# Nanobody variants against the bacterial deaminase TadA

The target is TadA, the bacterial enzyme that converts adenosine 34 of tRNA(Arg) to inosine. The site consists of exposed strands flanked by two helices, with a largely hydrophobic center and charged residues at its edges. All structures and binding outcomes here are computational predictions, not measurements.

Target sequence: MENQLHEKFMRMAIELSEYNIKQGLGGPFGAVIVKDGVVIAGSANKVIPENDPTAHAEVSAIRLACTALGTYNLSGCEIYTSCEPCPMCLGAIYWARLDKIYYANTKADAADIGFDDHFIYNEIAFNMEDRKLPFVQLLRDEALPVFKQWGTAGLNNTHY

Starting nanobody sequence: EVQLVESGGGVVQPGGSLRLSCAASGFTFSNDVMYWYRQAAGIERELIAYILQGGFAKYVDSVKGRFTISRDNSENTMYLQMNSLRAEDTGLYYCARVLPAGGQRGSGPEGLLHWGQGTLVTVSS

Computed backbone of the complex, before any changes:
Amino acid sequence: MENQLHEKFMRMAIELSEYNIKQGLGGPFGAVIVKDGVVIAGSANKVIPENDPTAHAEVSAIRLACTALGTYNLSGCEIYTSCEPCPMCLGAIYWARLDKIYYANTKADAADIGFDDHFIYNEIAFNMEDRKLPFVQLLRDEALPVFKQWGTAGLNNTHY
Amino acid sequence: EVQLVESGGGVVQPGGSLRLSCAASGFTFSNDVMYWYRQAAGIERELIAYILQGGFAKYVDSVKGRFTISRDNSENTMYLQMNSLRAEDTGLYYCARVLPAGGQRGSGPEGLLHWGQGTLVTVSS
């Protein structure tokens, strides 16, 4: 039935995560993006081999799906990820307009093996001035006119 | 122009082997999941195997252990090695890739995929 199809795609994400650690390529994370029952893209975590701290399984799968479909908008697609997305990947999923997240392991399970994102969630929840990462504002008066050019000059007809 | 050209089909006895090729052009092959489907007479196309961008492969149960899918991204070619062929493997074999979002013709695999012409495999004594 339909649940059996969702489970097949989740097993694929899990198998990607296992393959990744057996090949020595990084953390045990896999993601698959599907449209109408067709697998569009799949990836494991590529942080180590690519020297890219943003190359989590979800971000990598999103990039592959967008390239395969020739678009930046993944509405109509769903993501199957072996572990609950971290804050970065969750933001990427929202920007991609994915319709639904299926996940298996939790963020607590990831934290138990050394992939702990609770610091990031805590920092997001604080006012800017209370965060450990310093925020310094510069030159808003020079930057803001560029936003106004966008709105008044009619330079962009596409809202993404 | 996107083209998918299958080759390697033919007539073979039960227990024999064939190797199919799918030559791809007009897109960046390494960016796509690639699929093998087959169609027996009077039946809808059925998925038999697919291979992810990174080479991870999946098979339907009826071909598992007998068929091997692979890809050579430097040659823009996907392969299907078929061993221990049976009469029920007879059919037209298609390679496929996903259509770009603007070119899709409805829902489901028939509307989402771009198909080659197919190559005929006949397993008979």

Residues are numbered sequentially along each chain, not by an antibody scheme. In the starting design, binder Tyr35 and Gln53 hydrogen-bond to the strand backbone at target Val39 and Ile40, respectively. CDR2 also covers the target helix bearing Met12, Glu15, Leu16 and Tyr19, while CDR3 reaches target Lys35, Asp36, Val38 and Leu69.

## Trial 1: phenylalanine 56 to isoleucine, leucine 113 to asparagine

The predicted effect of these edits on binding, judged against the starting design, is a large reduction. Binder Phe56 lies against target Met12, Glu15, Leu16 and Tyr19, whereas binder Leu113 only grazes target Val38. The variant cannot be placed reliably. Loss of the broad aromatic contact is a plausible cause, although the edits are not separated.

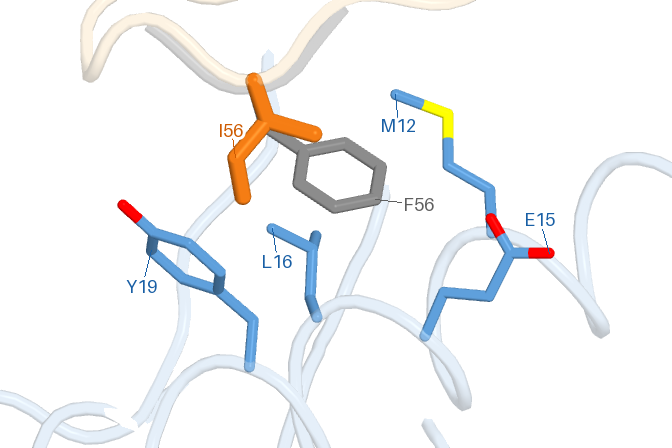
Phenylalanine 56 to isoleucine, overlaid on the earlier pose, with the old side chain gray, the new one orange and target Met12, Glu15, Leu16 and Tyr19 blue. Throughout, dashed lines are the polar contacts of just the one model drawn; the discussion ignores those that don't recur across predictions.

## Trial 2: serine 107 to isoleucine, leucine 112 to alanine

For this variant, predicted binding deteriorates sharply. Binder Leu112 rests on target Lys35, Asp36 and Val38, while binder Ser107 barely reaches that aspartate. No dependable pose emerges, possibly because alanine is too short to cover the patch.

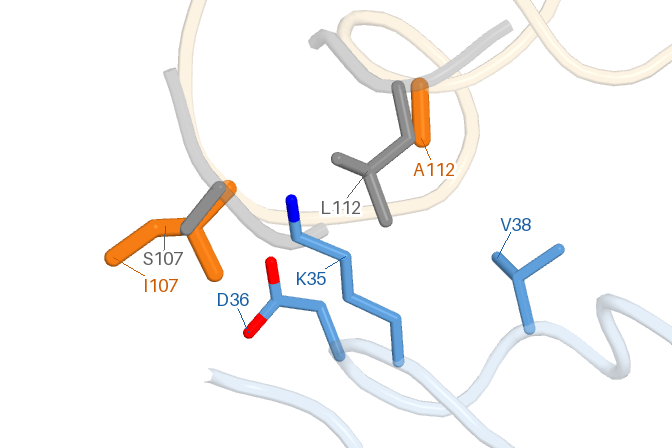
Leucine 112 to alanine and serine 107 to isoleucine, beside target Lys35, Asp36 and Val38.

## Trial 3: aspartate 32 to tyrosine, alanine 101 to arginine

Once these edits are introduced, the nanobody is expected to bind about as tightly as before. Binder Tyr32 settles against target Ala68, which the aspartate only brushes. Binder Arg101 meets target Gly70 but gives up alanine's backbone hydrogen bond to target Leu69 and its contact with Thr71. Binder Gln53 also loses its bond to target Ile40. Gains and losses may cancel, and the starting design is retained.

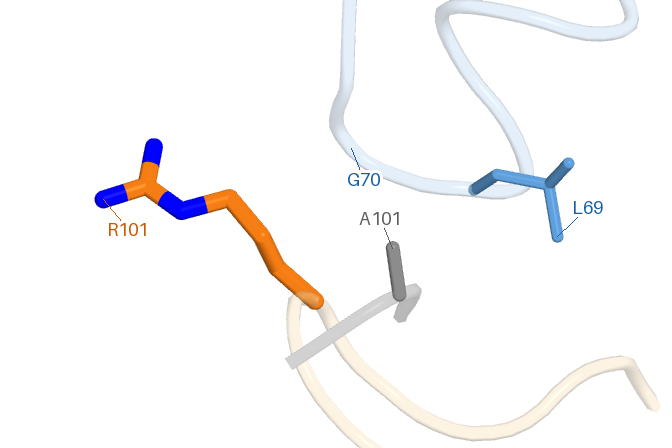
Alanine 101 to arginine near target Leu69 and Gly70, with the old binder overlaid on the new pose.

## Trial 4: tyrosine 35 to histidine, glycine 108 to lysine

Modelled binding with these edits worsens greatly. Binder Tyr35 contacts target Val38 and hydrogen-bonds to the Val39 backbone, while binder Gly108 skims target Asp36. The variant has no reliable pose. Histidine may fall short of the strand, or lysine may disturb a loop shape that needs glycine.

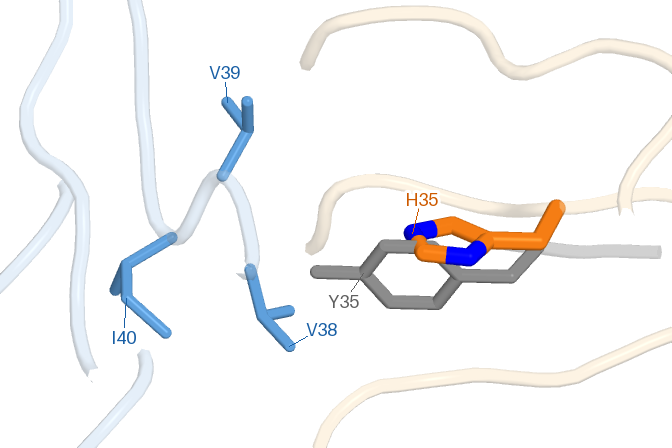
Tyrosine 35 to histidine, beside target Val38, Val39 and Ile40.

## Trial 5: alanine 101 to tryptophan, leucine 113 to phenylalanine

This pair seems to hurt predicted binding severely. Binder Ala101 sits against target Leu69 and Thr71, and binder Leu113 at the margin of target Val38. Two large rings may be hard to accommodate in CDR3, but without a trustworthy pose the cause remains open.

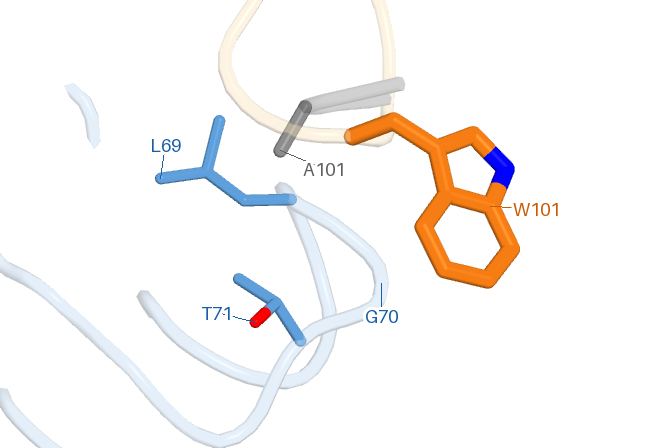
Alanine 101 to tryptophan, beside target Leu69, Gly70 and Thr71.

## Trial 6: phenylalanine 56 to tyrosine, glycine 108 to proline

Relative to the best design so far, still the starting one, these edits make the computed interaction weaker. Binder Tyr56 gains a hydrogen bond to target Glu15 but leaves Met12. Binder Pro108 makes no lasting contact, and nearby Pro109 and Leu112 lose target Val38 and Asp36, respectively. The rigid proline may reshape CDR3, and the new bond apparently does not offset the lost packing.

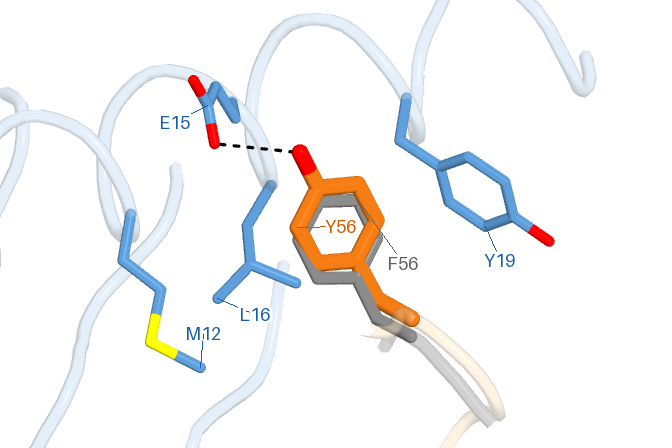
Phenylalanine 56 to tyrosine, beside target Met12, Glu15, Leu16 and Tyr19.

## Trial 7: glycine 103 to glutamine, leucine 112 to methionine

The predicted effect on binding is an improvement, and both edits are carried forward. Binder Met112 covers target Lys35, Asp36 and Val38 as leucine does, and binder position 103 has no persistent contact before or after. Binder Ser107 now rests on target Asp36, while binder Val98 loses target Leu69. Flexible methionine may let the loop settle better, but the contacts do not clearly explain the gain.

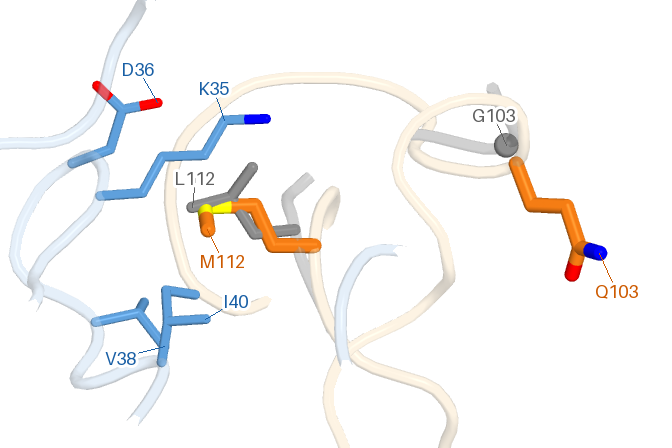
Leucine 112 to methionine and glycine 103 to glutamine, with target Lys35, Asp36, Val38 and Ile40.

## Trial 8: aspartate 32 to phenylalanine, tyrosine 50 to glutamine

For this variant, predicted binding improves greatly, and it becomes the best design so far. Binder Phe32 turns a marginal contact with target Ala68 into close packing, and binder Val98 now meets the same alanine. Binder Gln50 keeps target Val39 but releases Met12. A nonpolar ring probably suits the alanine's methyl group better than a carboxylate does, although either edit could contribute.

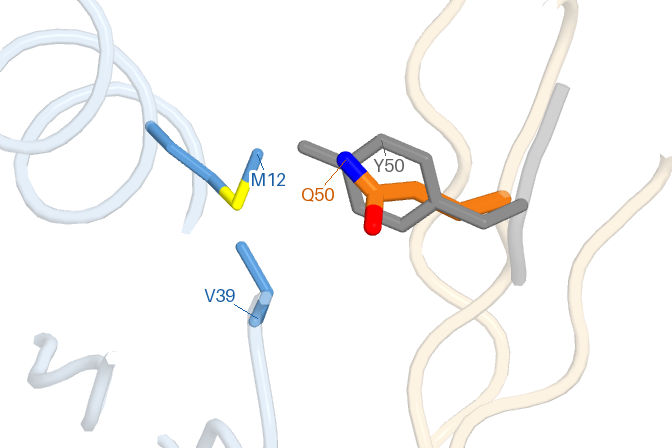
Tyrosine 50 to glutamine, beside target Met12 and Val39.

## Trial 9: alanine 101 to serine, glycine 108 to glutamate

With these edits in place, the nanobody is predicted to become a much weaker binder. Binder Ser101 keeps the backbone bond to target Leu69 and adds packing there, and binder Met112 picks up target Asp36. Binder Glu108 loses glycine's faint contact with that aspartate. These changes do not account for the drop, which might reflect loop strain or repulsion between the two acidic residues.

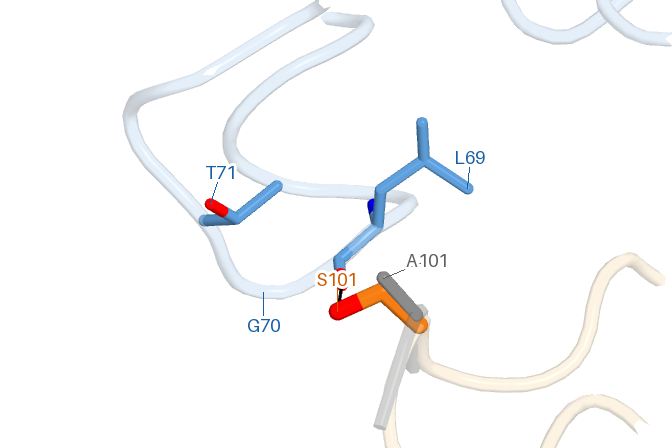
Alanine 101 to serine, beside target Leu69, Gly70 and Thr71.

## Trial 10: tyrosine 35 to arginine, leucine 113 to valine

Computed binding with this pair worsens markedly, and no credible pose remains. Binder Leu113 hardly touches the target, whereas binder Tyr35 engages both target Val38 and the Val39 backbone. Like histidine, a charged and flexible arginine may be unable to reproduce that combination of packing and hydrogen bonding.

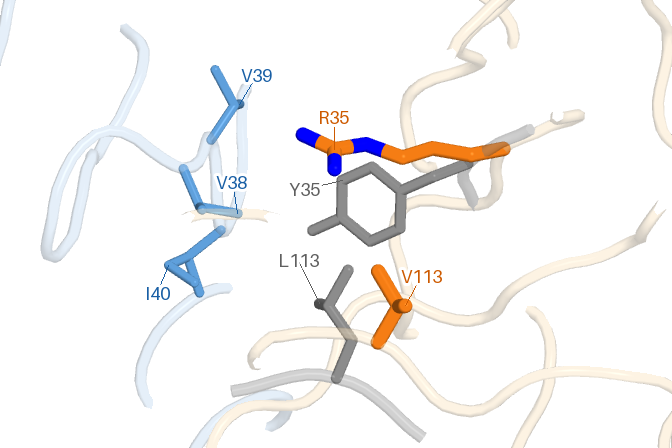
Tyrosine 35 to arginine and leucine 113 to valine, with target Val38, Val39 and Ile40.

## Trial 11: leucine 99 to tyrosine, leucine 113 to phenylalanine

These edits appear to hurt modelled binding badly. Binder Tyr99, like leucine, only grazes target Ala68 and Leu69. Binder Phe113 presses against target Val38, while binder Pro109 loses its contact there. The ring may displace part of CDR3, though this exchange alone hardly explains so large a loss.

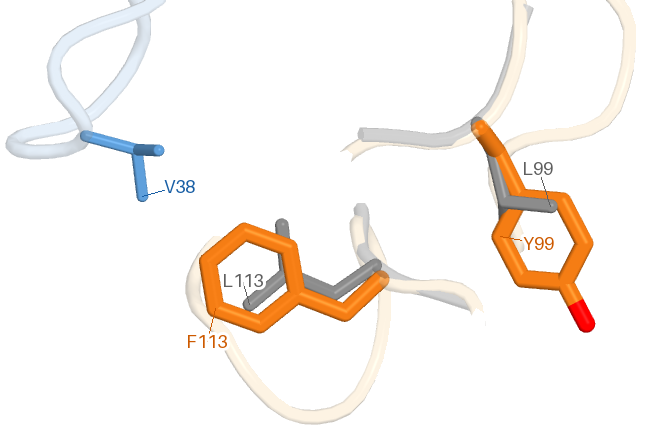
Leucine 99 to tyrosine and leucine 113 to phenylalanine, with target Val38.

## Trial 12: phenylalanine 56 to valine, proline 100 to tryptophan

Relative to the best design so far, this pair makes the predicted interaction far weaker. Binder Phe56 covers target Glu15, Leu16 and Tyr19, and binder Pro100 brushes target Ala68 and Leu69. The variant's placement is uncertain. Valine probably covers too little of the helix, and tryptophan may also distort CDR3.

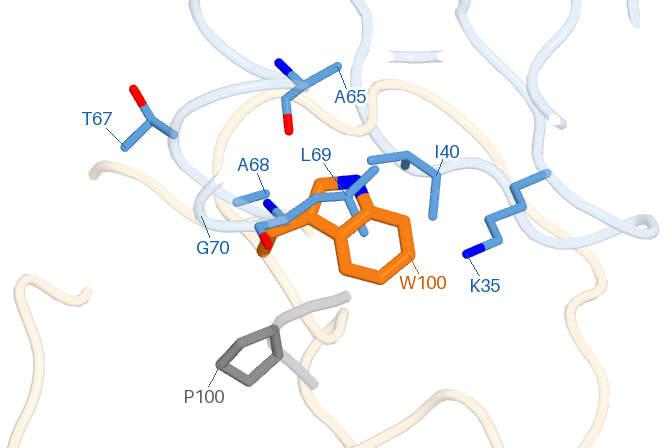
Proline 100 to tryptophan, overlaid on the earlier pose, with target residues including Ile40, Ala68 and Leu69.

## Trial 13: leucine 52 to phenylalanine, phenylalanine 56 to isoleucine

The computed effect on binding is a large reduction. Binder Leu52 normally meets target Leu16 and Gly42, next to the helix contacts of binder Phe56. The pose shifts, and neither replacement holds a contact. Binder Tyr35 loses target Val38, and binder Gln53 loses target Ala41 and its bond to the Gly42 backbone. A ring at position 52 apparently cannot stand in for one at 56.

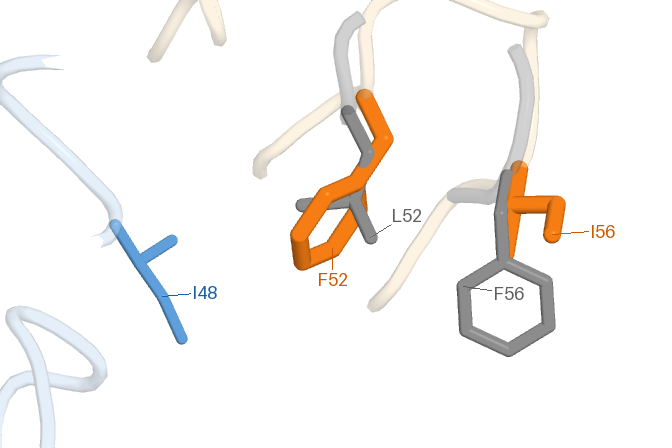
Leucine 52 to phenylalanine and phenylalanine 56 to isoleucine, with target Ile48 and the old binder overlaid on the new pose.

## Trial 14: phenylalanine 32 to tyrosine, valine 98 to glutamate

For this variant, binding is expected to deteriorate steeply, and no reliable complex is obtained. Binder Phe32 rests on target Ala68, and binder Val98 on target Ile40, Ala68 and Leu69. Because binder Tyr32 appears tolerated in trial 3, the likelier cause is glutamate's charge in this hydrophobic patch.

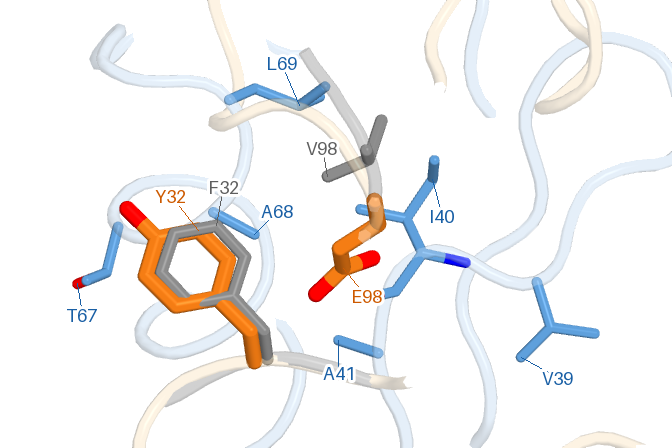
Valine 98 to glutamate and phenylalanine 32 to tyrosine, overlaid on the earlier pose, with target residues including Ile40, Ala68 and Leu69.

## Trial 15: phenylalanine 32 to asparagine, glutamine 50 to tyrosine

Once these edits are made, the nanobody is modelled as a weaker binder. Binder Tyr50 regains target Met12, but binder Asn32 scarcely reaches target Ala68. Binder Val98 loses that alanine, and binder Tyr35 loses target Val38. The result is consistent with a benefit from the ring at position 32, without isolating it.

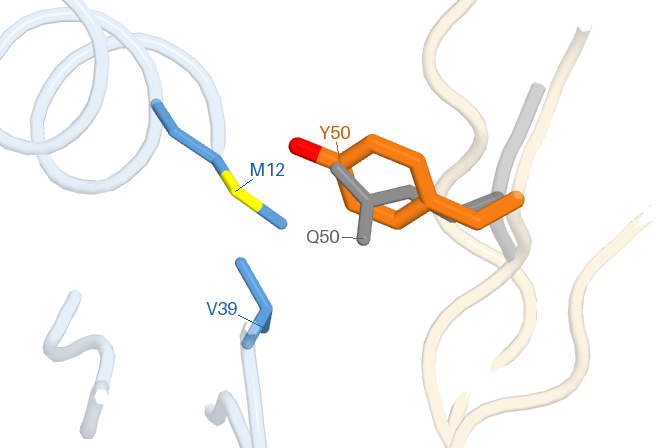
Glutamine 50 to tyrosine, beside target Met12 and Val39.

## Trial 16: leucine 52 to histidine, leucine 99 to isoleucine

Predicted binding with these edits worsens sharply, leaving no dependable pose. Binder Leu52 fits against target Leu16 and Gly42, while binder Leu99 is peripheral to target Ala68 and Leu69. Histidine, like phenylalanine, may have an unsuitable shape for position 52, and it also adds polarity.

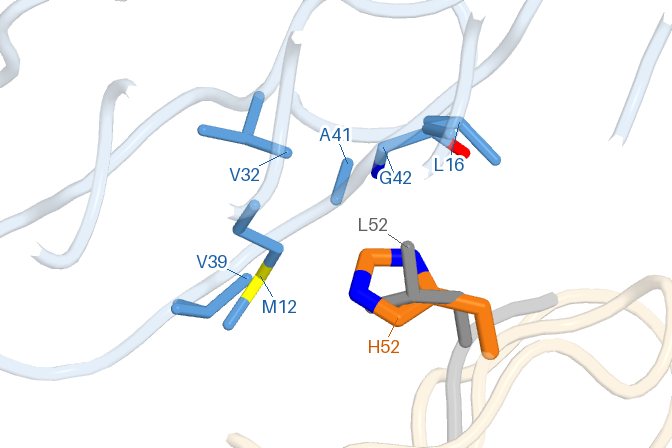
Leucine 52 to histidine, overlaid on the earlier pose, with target residues including Met12, Leu16 and Gly42.

## Trial 17: valine 33 to tryptophan, glycine 108 to asparagine

This pair seems to hurt computed binding greatly. Binder Val33 lightly touches the target strand, whereas Trp33 contacts target Met12, Val32, Val39, Ala41 and Gly42. However, binder Tyr35, Leu52 and Gln53 lose target Val38, Gly42 and Ala41, respectively, suggesting that the ring crowds out its neighbors. Binder Asn108 loses glycine's slight contact with target Asp36 and may share responsibility.

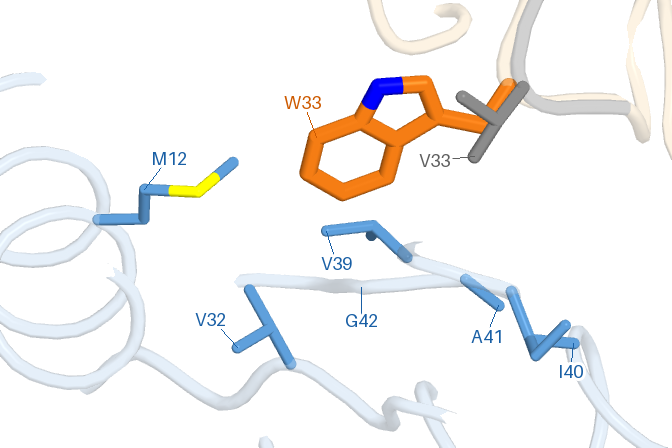
Valine 33 to tryptophan, with target Met12, Val32 and Val39 through Gly42.

## Trial 18: glutamine 50 to tyrosine, lysine 58 to tyrosine

Relative to the best design so far, these edits leave the predicted interaction about as strong, and they are not kept. Binder Tyr50 gains target Met12, while binder Tyr58 barely reaches it and lacks lysine's salt bridge to target Glu15. Binder Met112 gains target Asp36, and binder Gln53 loses its bond to target Gly42. The salt bridge appears dispensable in this setting.

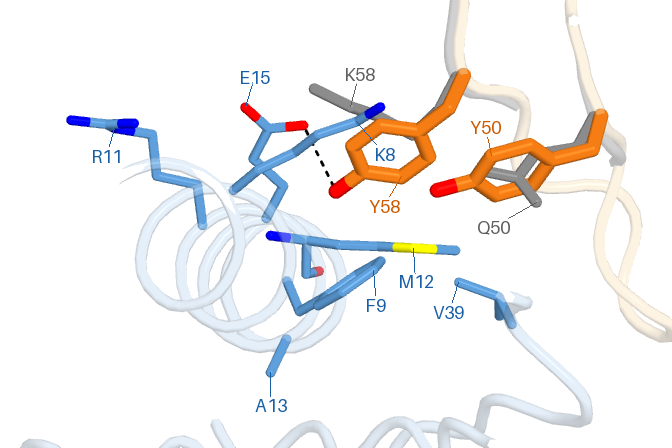
Glutamine 50 to tyrosine and lysine 58 to tyrosine, with target residues including Met12, Glu15 and Val39.

## The final design and the target's preferences

The best design overall comes from trial 8 and is predicted to bind far better than the start. It carries aspartate 32 to phenylalanine, tyrosine 50 to glutamine, glycine 103 to glutamine and leucine 112 to methionine.

Final sequence: EVQLVESGGGVVQPGGSLRLSCAASGFTFSNFVMYWYRQAAGIERELIAQILQGGFAKYVDSVKGRFTISRDNSENTMYLQMNSLRAEDTGLYYCARVLPAGQQRGSGPEGMLHWGQGTLVTVSS

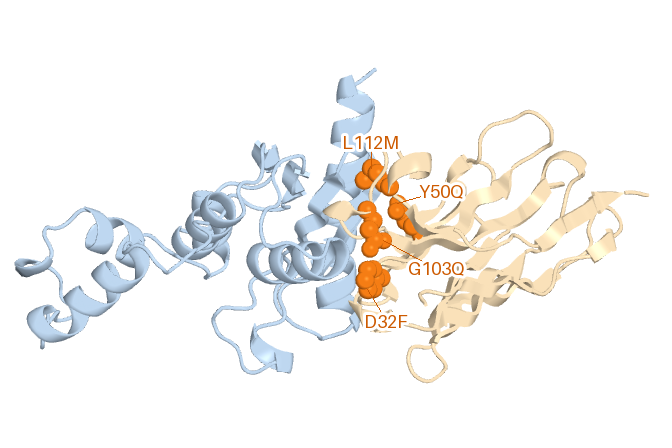
The final complex, with the target pale blue, the binder pale orange and the side chains that differ from the start as orange spheres.

Because the edits come in pairs, preferences at single positions are inferences. At the center, the predictions favor hydrogen bonds to the target's exposed strand backbone, made by binder Tyr35 to target Val39 and by binder Gln53 to target Ile40 and Gly42.

On either side, they favor well-fitted nonpolar groups. Binder Phe56 and Leu52 supply a ring and an aliphatic chain around target Leu16, and binder Phe32 and Val98 do the same around target Ala68. A long nonpolar side chain at binder position 112 covers target Lys35 and Val38. Binder positions 50 and 58 appear more permissive.

The predictions disfavor small branched residues at binder position 56, rings at 52, great bulk at 33, negative charge at 98, and histidine or arginine at 35. They also favor keeping binder Gly108 and Leu113, since every variant that changes either fares worse despite their slight contacts. Added contacts seem useful only when the central packing stays in place.